Q: Here are the two proteins, each numbered straight along its own chain, not by an antibody scheme.
Target, 5-formyltetrahydrofolate cyclo-ligase from Bacillota: MDKFEARRAARAAQSKMSERERKQADEAISAYVLALAECVEGAVCLYSPLEDEADVSAATRELIAAGRKVFLPVMREGGIKLVQVGARSRFKSGAYGILEPQGEEVAPRDADIALCITPLVAFTSRGGRVGRGKGCYDAFFAQCPCLRAGAAYACRYVRGVRLEAHDVPLDAVITQNGILKAEEIE
Starting binder, a nanobody: QVQLVETGGGLVQTGGSLRLSCKASGRTSIILMMGWFRQAPGKERDFVAKIETFRGIETYADSVKGRFTISRDNASNMVYLLMNNLKPEDTAVYYCAAKSNPSGLLSRLSGFDYWGQGTQVTVSS

Here is the predicted structure of the unmutated complex.
């Protein structure tokens, strides 16, 4: 199936999750993000979740509290920039309704990111990532040699999605069911 | 359930080299990273090196950087510690350790879960 079909199927599957199921999944996903972050040293890039995305905000708070360097993306002309966040960071509504941190903006290549947690619309075999279709994370990963993990509810898995040559695969996918190694995803 | 078995310890003179091996068996697909720790007599257990199982990113304690190399063979579930330019202060029991994807314990995701029995490394003057 193509990426448009995959996005539609994944959104339909998620619409069947109850609010309680989502809360439980969000808690589990954050715990697994923390477990993965322990495997590498250096800065971690997460994301400000949209309403239909896995909510990793607990992991963001815990990493900051543990003294880890944490960055969140801001959307700019020319692609993603990064802002380091702390317990006292202020946020402003930005593009697409995403809360964006205020602070010094740095290019991804300059942030020394060791681990990036990206949101997913869908994921497929071998860590194939389906995003919202803007290519922002593909361009980001080209600048940043980091461990690439997607965070998503398990129901966002879609079999047999056709990907393009410029689509950067993930190293791992985190769901409420655990950390999946990309090479083991069928 | 993962079992770890270290081999390759022994007596070596200052400036010498030694390679430790760690065989992982059991449910090895759940392993997220493996590492080496060491404990000298009367001292606490110290981190030496670790390697994660996704891209093979390596991390070293400052005291061993440039002298020790960790590596992993994914196919055989082996982790190695090549120790060069050994010094008397490297004398310790060396432990292999693994961190796993926890099963059924959502709130317990920190640290290394599995430990080997250890292998003695003695560096003589």
């Amino acid at each position: 199936m193509d990426k448009f079909e995959a996005r539609r199927a994944a959104r339909a599957a998620q619409s069947k999750m109850s609010e309680r199921e989502r809360k439980q999944a969000d808690e589990a996903i954050s715990a697994y993000v923390l477990a993965l972050a322990e495997c590498v040293e250096g800065a971690v890039c997460l994301y400000s979740p949209l309403e239909d995305e896995a909510d990793v905000s607990a992991a963001t708070r815990e990493l900051i509290a543990a003294g880890r360097k944490v960055f969140l993306p801001v959307m700019r002309e020319g692609g993603i920039k990064l802002v380091q966040v702390g317990a006292r960071s202020r946020f402003k509504s930005g593009a697409y309704g995403i809360l964006e941190p205020q602070g010094e903006e740095v290019a991804p290549r300059d942030a020394d990111i060791a681990l990036c947690i990206t949101p997913l619309v869908a994921f497929t075999s071998r860590g194939g990532r389906v995003g919202r279709g803007k290519g922002c994370y593909d361009a980001f990963f080209a600048q940043c040699p980091c461990l690439r993990a997607g965070a998503a509810y398990a129901c966002r898995y879609v079999r047999g999605v056709r990907l393009e040559a410029h689509d950067v695969p993930l190293d791992a996918v985190i769901t409420q069911n655990g950390i999946l190694k990309a090479e083991e995803i069928e | 359930q993962v079992q770890l078995v270290e081999t390759g310890g022994g007596l070596v003179q200052t400036g010498g080299s030694l390679r430790l091996s760690c065989k992982a068996s059991g449910r090895t697909s759940i392993i997220l990273m493996m590492g080496w720790f060491r404990q000298a007599p009367g001292k606490e257990r110290d981190f030496v090196a670790k390697i994660e199982t996704f891209r093979g990113i390596e991390t070293y304690a400052d005291s061993v950087k440039g002298r020790f190399t960790i590596s992993r063979d994914n196919a055989s579930n082996m982790v190695y510690l090549l120790m060069n330019n050994l010094k008397p202060e490297d004398t310790a029991v060396y432990y292999c350790a693994a961190k796993s994807n926890p099963s059924g314990l959502l709130s317990r995701l920190s640290g290394f879960d599995y430990w080997g029995q250890g292998t003695q490394v003695t560096v003589s003057s």
What does the site look like?

A: It mixes greasy and charged surface. Target helices supply Ala28, Ala31, Tyr32, Ala35, Leu36, Glu38 and Cys39; strands and loops add Glu41, Leu147, Arg148, Asp171, Ile179 and Lys181. The binder meets them with its three CDR loops. Every structure and every verdict on binding here comes out of prediction; nothing has been measured.

Q: The first mutant has alanine in place of Met33 in CDR1, and aspartate in place of Asn101 and arginine in place of Ser110 in CDR3. How does it fare?

A: It ranks far lower than the start, which stays the running best. Met33 packs on the target's Glu38 and Cys39, Asn101 hydrogen-bonds through its side chain to the backbone of Ile179, and Ser110 only grazes Glu38. The mutant gets no reliable placement on the target, so its contacts can't say which change hurts. Losing Met33's bulk may contribute.

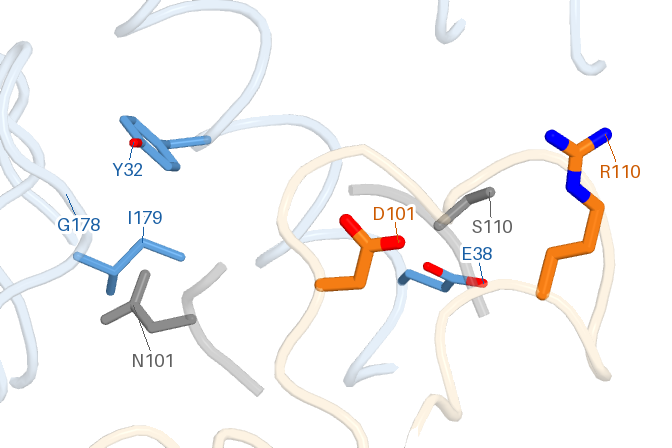
Aspartate in place of Asn101 and arginine in place of Ser110, laid onto the earlier pose near target Tyr32, Glu38, Gly178 and Ile179; old side chains are gray, new ones orange and target residues blue. Here and below, any dashes link polar atoms that lie close in one sampled model; a bond that most other predictions lack is treated as absent in the text.

Q: Next come arginine in place of Ile31 in CDR1, proline in place of Glu52 in CDR2 and valine in place of Leu106 in CDR3.

A: Predicted binding is far weaker, and the start remains the running best. Ile31 bonds through its backbone to Lys181, Glu52 packs on Leu147, and Leu106 has no steady contact. Again the model offers no trustworthy pose. One plausible factor is charge: Arg31 would sit near the target's Lys181, like facing like.

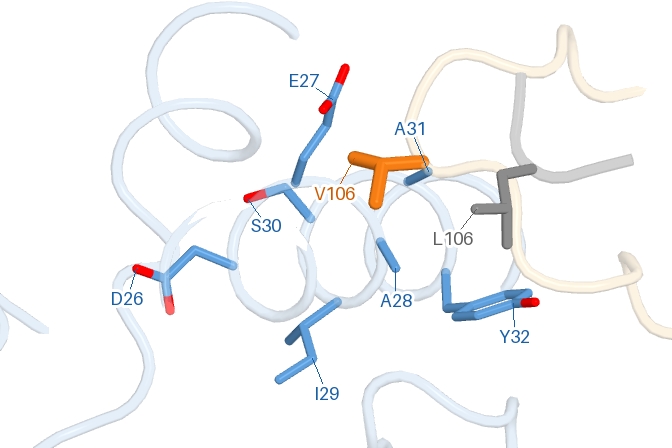
Valine in place of Leu106, laid onto the earlier pose beside target Ala28, Ala31 and Tyr32.

Q: What about tyrosine in place of Arg55 in CDR2, with isoleucine in place of Lys99 and glycine in place of Ser110 in CDR3?

A: This mutant is predicted to impair binding severely, so nothing is carried forward. Arg55 forms a salt bridge with Asp171 and a side-chain hydrogen bond to the backbone of Cys146; Lys99 forms a salt bridge with Glu38. Without a dependable pose the cause stays open, but two positive charges facing acidic residues are gone, which probably matters.

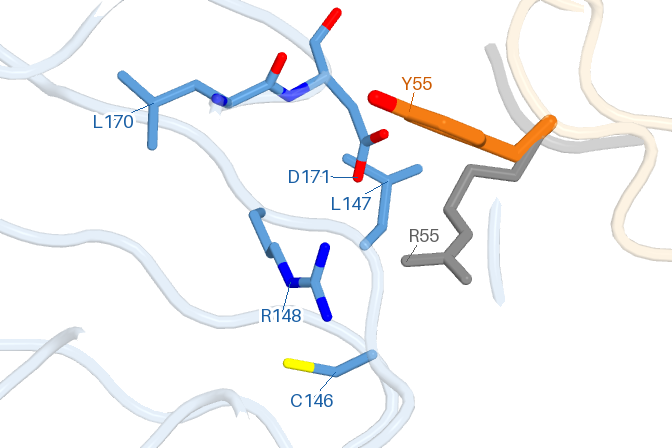
Tyrosine in place of Arg55, laid onto the earlier pose near target Cys146, Leu147, Arg148 and Asp171.

Q: Now lysine in place of Arg55 and aspartate in place of Gly56, both in CDR2, plus isoleucine in place of Leu106 in CDR3?

A: Predicted affinity rises, and all three changes enter the running best. Lys55 keeps the salt bridge with Asp171 and the hydrogen bond to Cys146's backbone, and adds packing on Leu147, though it still sits close to Arg148, a like charge. Asp56 makes no steady contact and Ile106 just grazes Ala31. Keeping the positive charge fits the result, but the gain can't be pinned on one change.

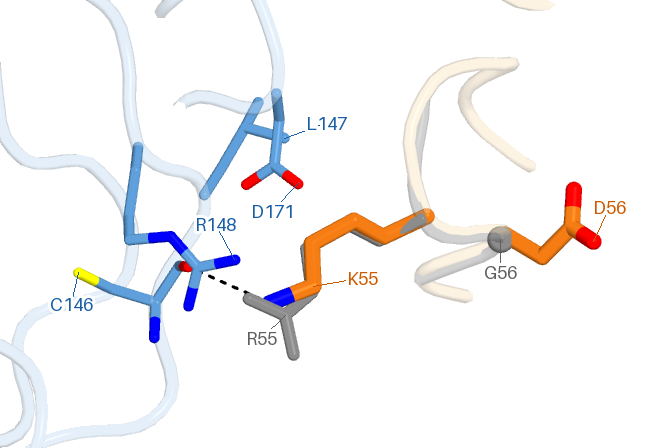
Lysine in place of Arg55 and aspartate in place of Gly56, near target Cys146, Leu147, Arg148 and Asp171.

Q: On that background, threonine in place of Phe54 in CDR2 and aspartate in place of Gly104 in CDR3?

A: The mutant ranks far lower, and the running best stands. Phe54 packs on Leu36, Leu147, Ala172, Ile179 and Lys181, while Gly104 has no steady contact. No convincing pose emerges for the mutant. Threonine is smaller and more polar, so it would likely fill this greasy pocket poorly, though Asp104 may share the blame.

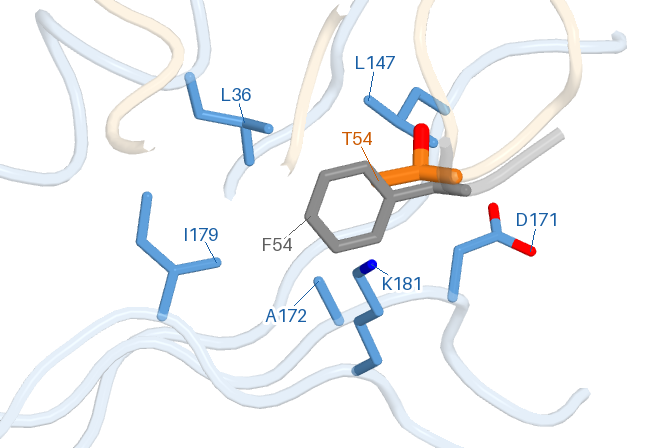
Threonine in place of Phe54, laid onto the earlier pose among target Leu36, Leu147, Asp171, Ala172, Ile179 and Lys181.

Q: Then isoleucine in place of Leu32 in CDR1, valine in place of Glu52 in CDR2 and arginine in place of Ser110 in CDR3?

A: This one is predicted to improve binding, and all three changes are kept. Val52 packs on Cys39 and Leu147, where Glu52 made only slight contact; a greasy side chain plausibly suits that spot better than a charged one. Ile32 moves from Ile179 to Cys39, and Arg110 still only grazes Glu38. Phe54 loses its packing on Leu36 and Ile179, so the gain has a cost.

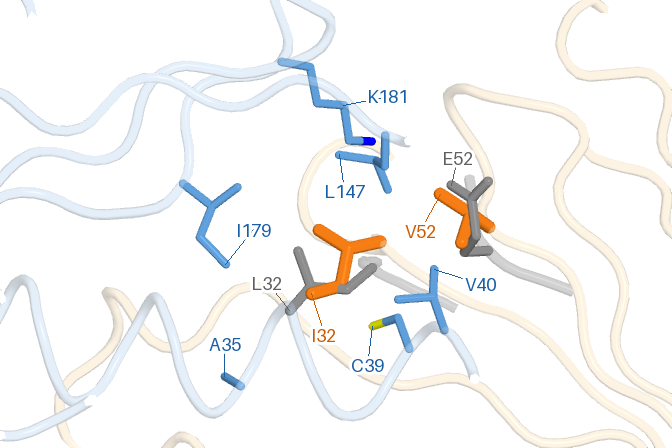
Isoleucine in place of Leu32 and valine in place of Glu52, near target Ala35, Cys39, Val40, Leu147, Ile179 and Lys181.

Q: Asparagine in place of Met33 in CDR1, with serine in place of Leu109 in CDR3?

A: Predicted binding is stronger, and both changes join the running best. Asn33 still packs on Cys39, while Ser109 gives up Leu109's packing on Ala31. Elsewhere Lys50 gains packing on Cys39 and Phe54 regains Leu36, but Val52 loses Leu147 and Pro102 loses Ile179. These mixed contacts don't clearly explain the improvement.

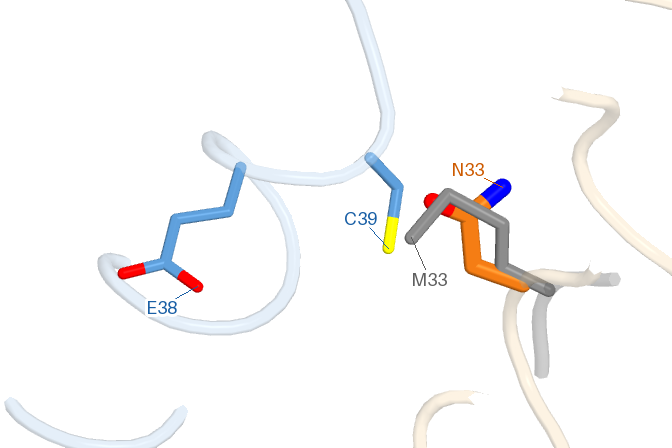
Asparagine in place of Met33, near target Glu38 and Cys39.

Q: Histidine in place of Asn33 in CDR1, and leucine in place of Gly104 and methionine in place of Arg110 in CDR3?

A: Predicted affinity falls sharply; the running best is unchanged. His33 still packs on Cys39, and Leu104 touches nothing steadily. Arg110, by now in a salt bridge with Glu38, gives way to an uncharged methionine that merely grazes it, and Gly111's backbone hydrogen bond to Glu38 disappears too. Losing the charge pairing is a likely part of the drop.

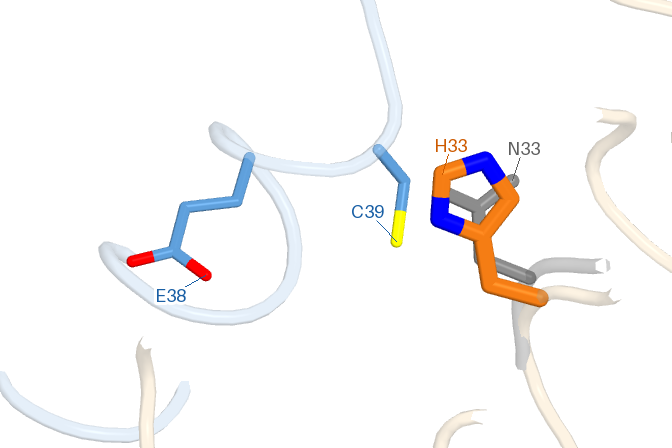
Histidine in place of Asn33, near target Glu38 and Cys39.

Q: Two neighbours in CDR1: proline in place of Thr28 and threonine in place of Ser29?

A: The mutant ranks lower, so neither change is kept. Thr29 retains Ser29's backbone hydrogen bond to Lys181. Pro28 loses a slight touch on Lys181, and Lys50 no longer packs on Cys39. Those differences are small, and the contacts don't really account for the result.

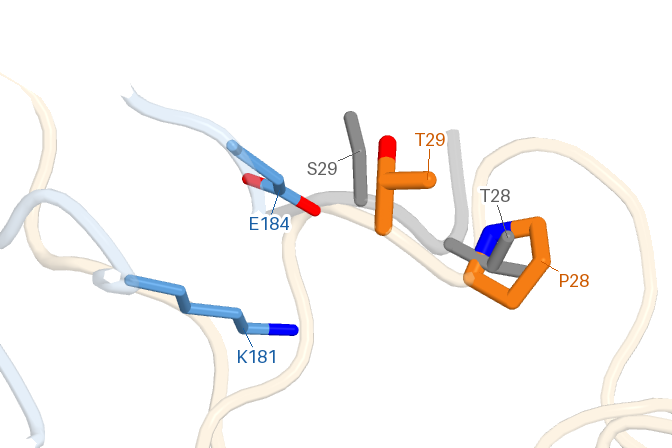
Proline in place of Thr28 and threonine in place of Ser29, near target Lys181 and Glu184.

Q: Serine in place of Thr53 in CDR2 and aspartate in place of Asn101 in CDR3?

A: It is predicted to improve binding, and both changes carry forward. Ser53 grazes Lys181 just as Thr53 did. Asp101 packs on Gly178 and Ile179 and hydrogen-bonds through its side chain to Ile179's backbone, where Asn101 had come to make only slight contact. Ser103 and Arg108 also engage the target's Tyr32, while Lys99 loses Cys39. The new contacts at Asp101 are a reasonable, unisolated explanation.

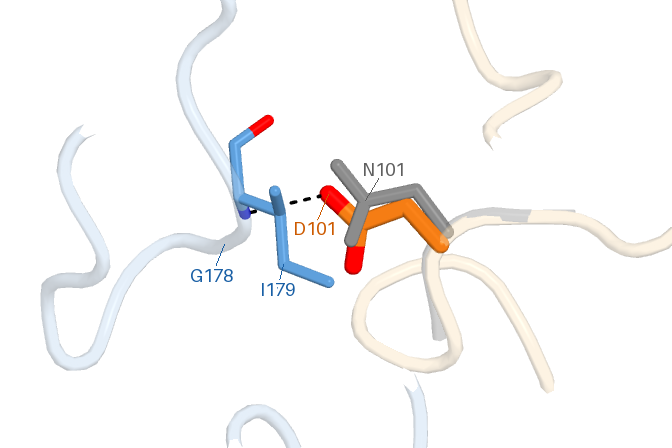
Aspartate in place of Asn101, near target Gly178 and Ile179.

Q: Tryptophan in place of Lys50 and methionine in place of Phe54 in CDR2, with threonine in place of Gly111 in CDR3?

A: Predicted binding is much weaker, and the running best holds. Trp50 hydrogen-bonds to Cys39's backbone but loses Lys50's salt bridge with Glu41. Met54 keeps every packing partner Phe54 had, and Thr111 loses the backbone hydrogen bond to Glu38. The missing positive charge at 50 is one likely cause among three changes.

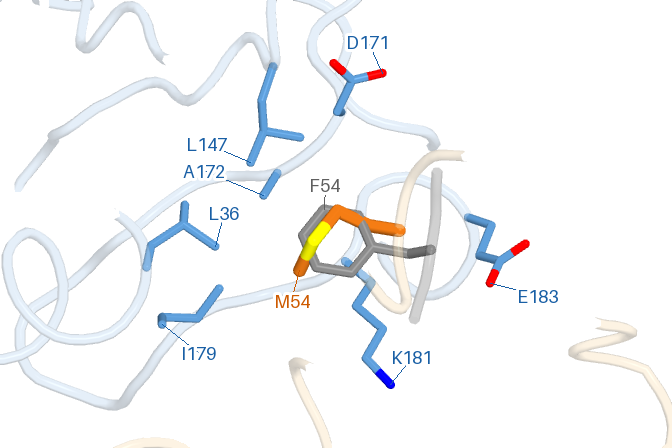
Methionine in place of Phe54, among target Leu36, Leu147, Asp171, Ala172, Ile179 and Lys181.

Q: Tyrosine in place of Ile31 in CDR1, with arginine in place of Val52 and valine in place of Phe54 in CDR2?

A: This mutant ranks far lower and is dropped. Ile31 gives a backbone hydrogen bond to Lys181, Val52 packs on Cys39, and Phe54 covers Leu36, Leu147, Asp171, Ala172 and Lys181. The model can't settle the mutant on the site. Valine's smaller size at 54 may leave space unfilled, but no change is isolated.

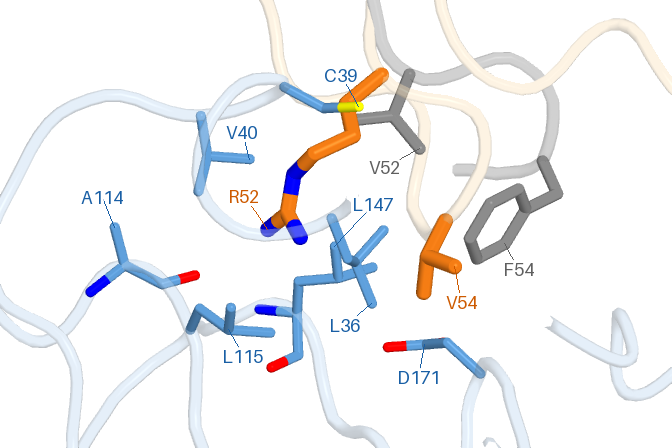
Arginine in place of Val52 and valine in place of Phe54, laid onto the earlier pose near target Leu36, Cys39, Val40, Leu147 and Asp171.

Q: Tyrosine in place of Ile31 again, now with asparagine in place of Lys55 in CDR2?

A: It is predicted to impair binding badly, leaving the running best as it was. Lys55 holds the salt bridge with Asp171 and the hydrogen bond to Cys146's backbone. Asparagine is uncharged and can't replace that salt bridge, a probable contributor. With no firm pose, Tyr31 could equally be responsible.

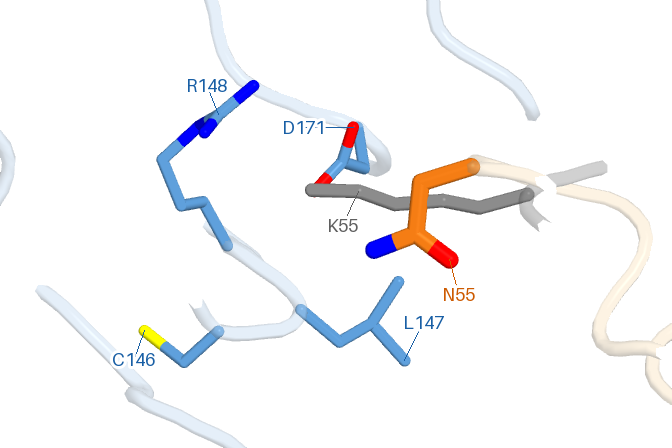
Asparagine in place of Lys55, near target Cys146, Leu147, Arg148 and Asp171.

Q: Tyrosine in place of Ile32 in CDR1, and isoleucine in place of Arg108 and lysine in place of Arg110 in CDR3?

A: Predicted affinity falls by a wide margin, and nothing is kept. The binder's Tyr32 packs on Ile179 and Lys181 and hydrogen-bonds to Ile179's backbone, but gives up Ala35 and Cys39. Ile108 loses Arg108's hydrogen bond to the target's Tyr32. Lys110, though still positive, makes no steady contact, and Asp101 loses its own bond to Ile179's backbone. Several lost polar contacts probably outweigh the new ones.

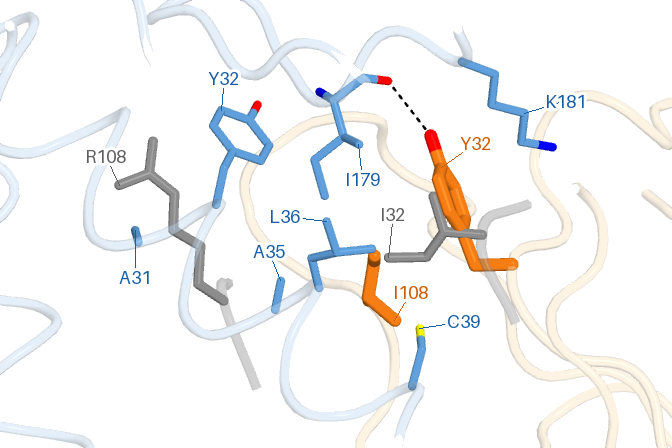
Tyrosine in place of Ile32 and isoleucine in place of Arg108, near target Ala31, Tyr32, Ala35, Cys39, Ile179 and Lys181.

Q: Glutamate in place of Lys50 in CDR2, with lysine in place of Ser103 and phenylalanine in place of Arg108 in CDR3?

A: The mutant ranks far lower, so the running best stays. Lys50 pairs with Glu41 and hydrogen-bonds to Glu38's backbone; Glu50 merely brushes Glu38 and Cys39. Placing negative charge beside acidic residues is a likely penalty. Lys103 also loses the hydrogen bond to Asn177's backbone, and Phe108 has no steady contact.

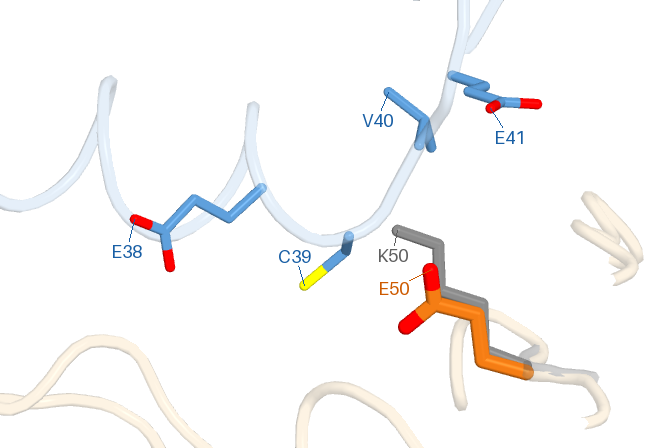
Glutamate in place of Lys50, near target Glu38, Cys39, Val40 and Glu41.

Q: Alanine in place of Asn33 in CDR1 and phenylalanine in place of Lys99 in CDR3?

A: Predicted binding is about the same, and the running best is retained. Ala33 still packs on Cys39. Phe99 loses Lys99's salt bridge with Glu38 but packs on Ala35, Glu38 and Cys39. Gly111's backbone bond to Glu38 goes, while Arg110 gains packing on Leu34 and Ala35. Greasy contact may be offsetting the lost polar ones.

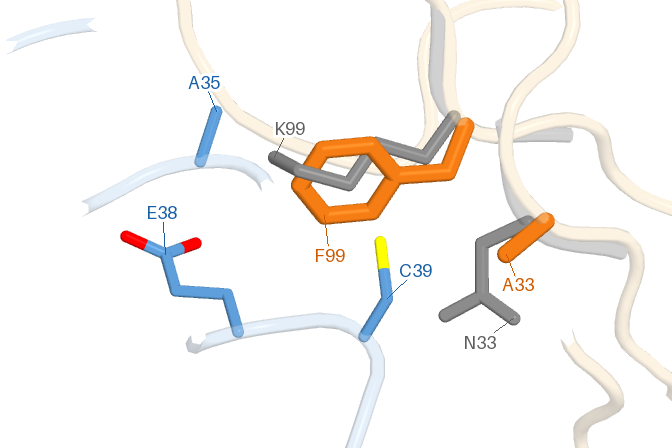
Alanine in place of Asn33 and phenylalanine in place of Lys99, near target Ala35, Glu38 and Cys39.

Q: Leucine in place of Phe54 in CDR2 and aspartate in place of Ser103 in CDR3?

A: Predicted binding is far weaker, and neither change is kept. Leu54 still packs on Leu36, Ala172 and Lys181 but loses Leu147 and Asp171. Asp103 loses the hydrogen bond to Asn177's backbone, and the backbone bonds from Ser29 and Ile31 to Lys181 vanish. Leucine's smaller, non-aromatic side chain probably covers less here, though Asp103 may matter as much.

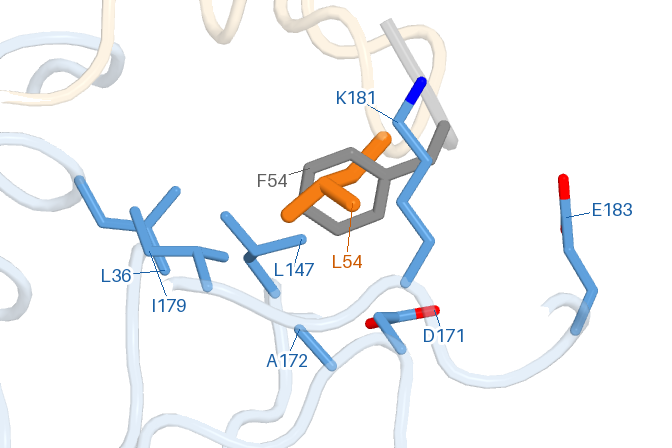
Leucine in place of Phe54, among target Leu36, Leu147, Asp171, Ala172, Ile179 and Lys181.

Q: Where does that leave the design?

A: The overall best is the mutant that brought in Ser53 and Asp101, together with everything kept before it. It is predicted to bind far better than the start, with a confidently modelled interface.
Final binder: QVQLVETGGGLVQTGGSLRLSCKASGRTSIIINMGWFRQAPGKERDFVAKIVSFKDIETYADSVKGRFTISRDNASNMVYLLMNNLKPEDTAVYYCAAKSDPSGLISRSRGFDYWGQGTQVTVSS

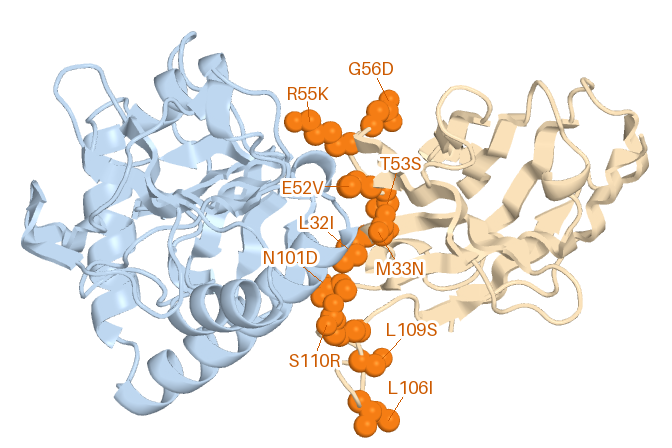
The whole final complex, target pale blue and binder pale orange, with side chains that differ from the start as orange spheres.

Q: So what does this target want from a binder?

A: The predictions favor a large aromatic at 54, over Leu36, Leu147 and Ala172: threonine, methionine, valine and leucine all appear in much weaker mutants, though never alone. They favor positive charge at 50, facing Glu41, and at 55, facing Asp171, where lysine serves at least as well as arginine in its one combined test. At 110, arginine pairs with Glu38; lysine and methionine there accompany large losses.

Small greasy residues seem to suit 32 and 52, against Cys39. Aspartate at 101 and serine at 103 reach the backbone of Ile179 and Asn177, and Arg108 reaches the target's Tyr32. Isoleucine at 31 is best left alone. Position 33 tolerates asparagine or alanine in the final background, and 99 accepts lysine or phenylalanine.

What to avoid is negative charge near Glu38 and Glu41, loss of the positive charge near Asp171, and a shrunken side chain at 54. Since changes always came in groups, these remain predicted preferences, not proven rules.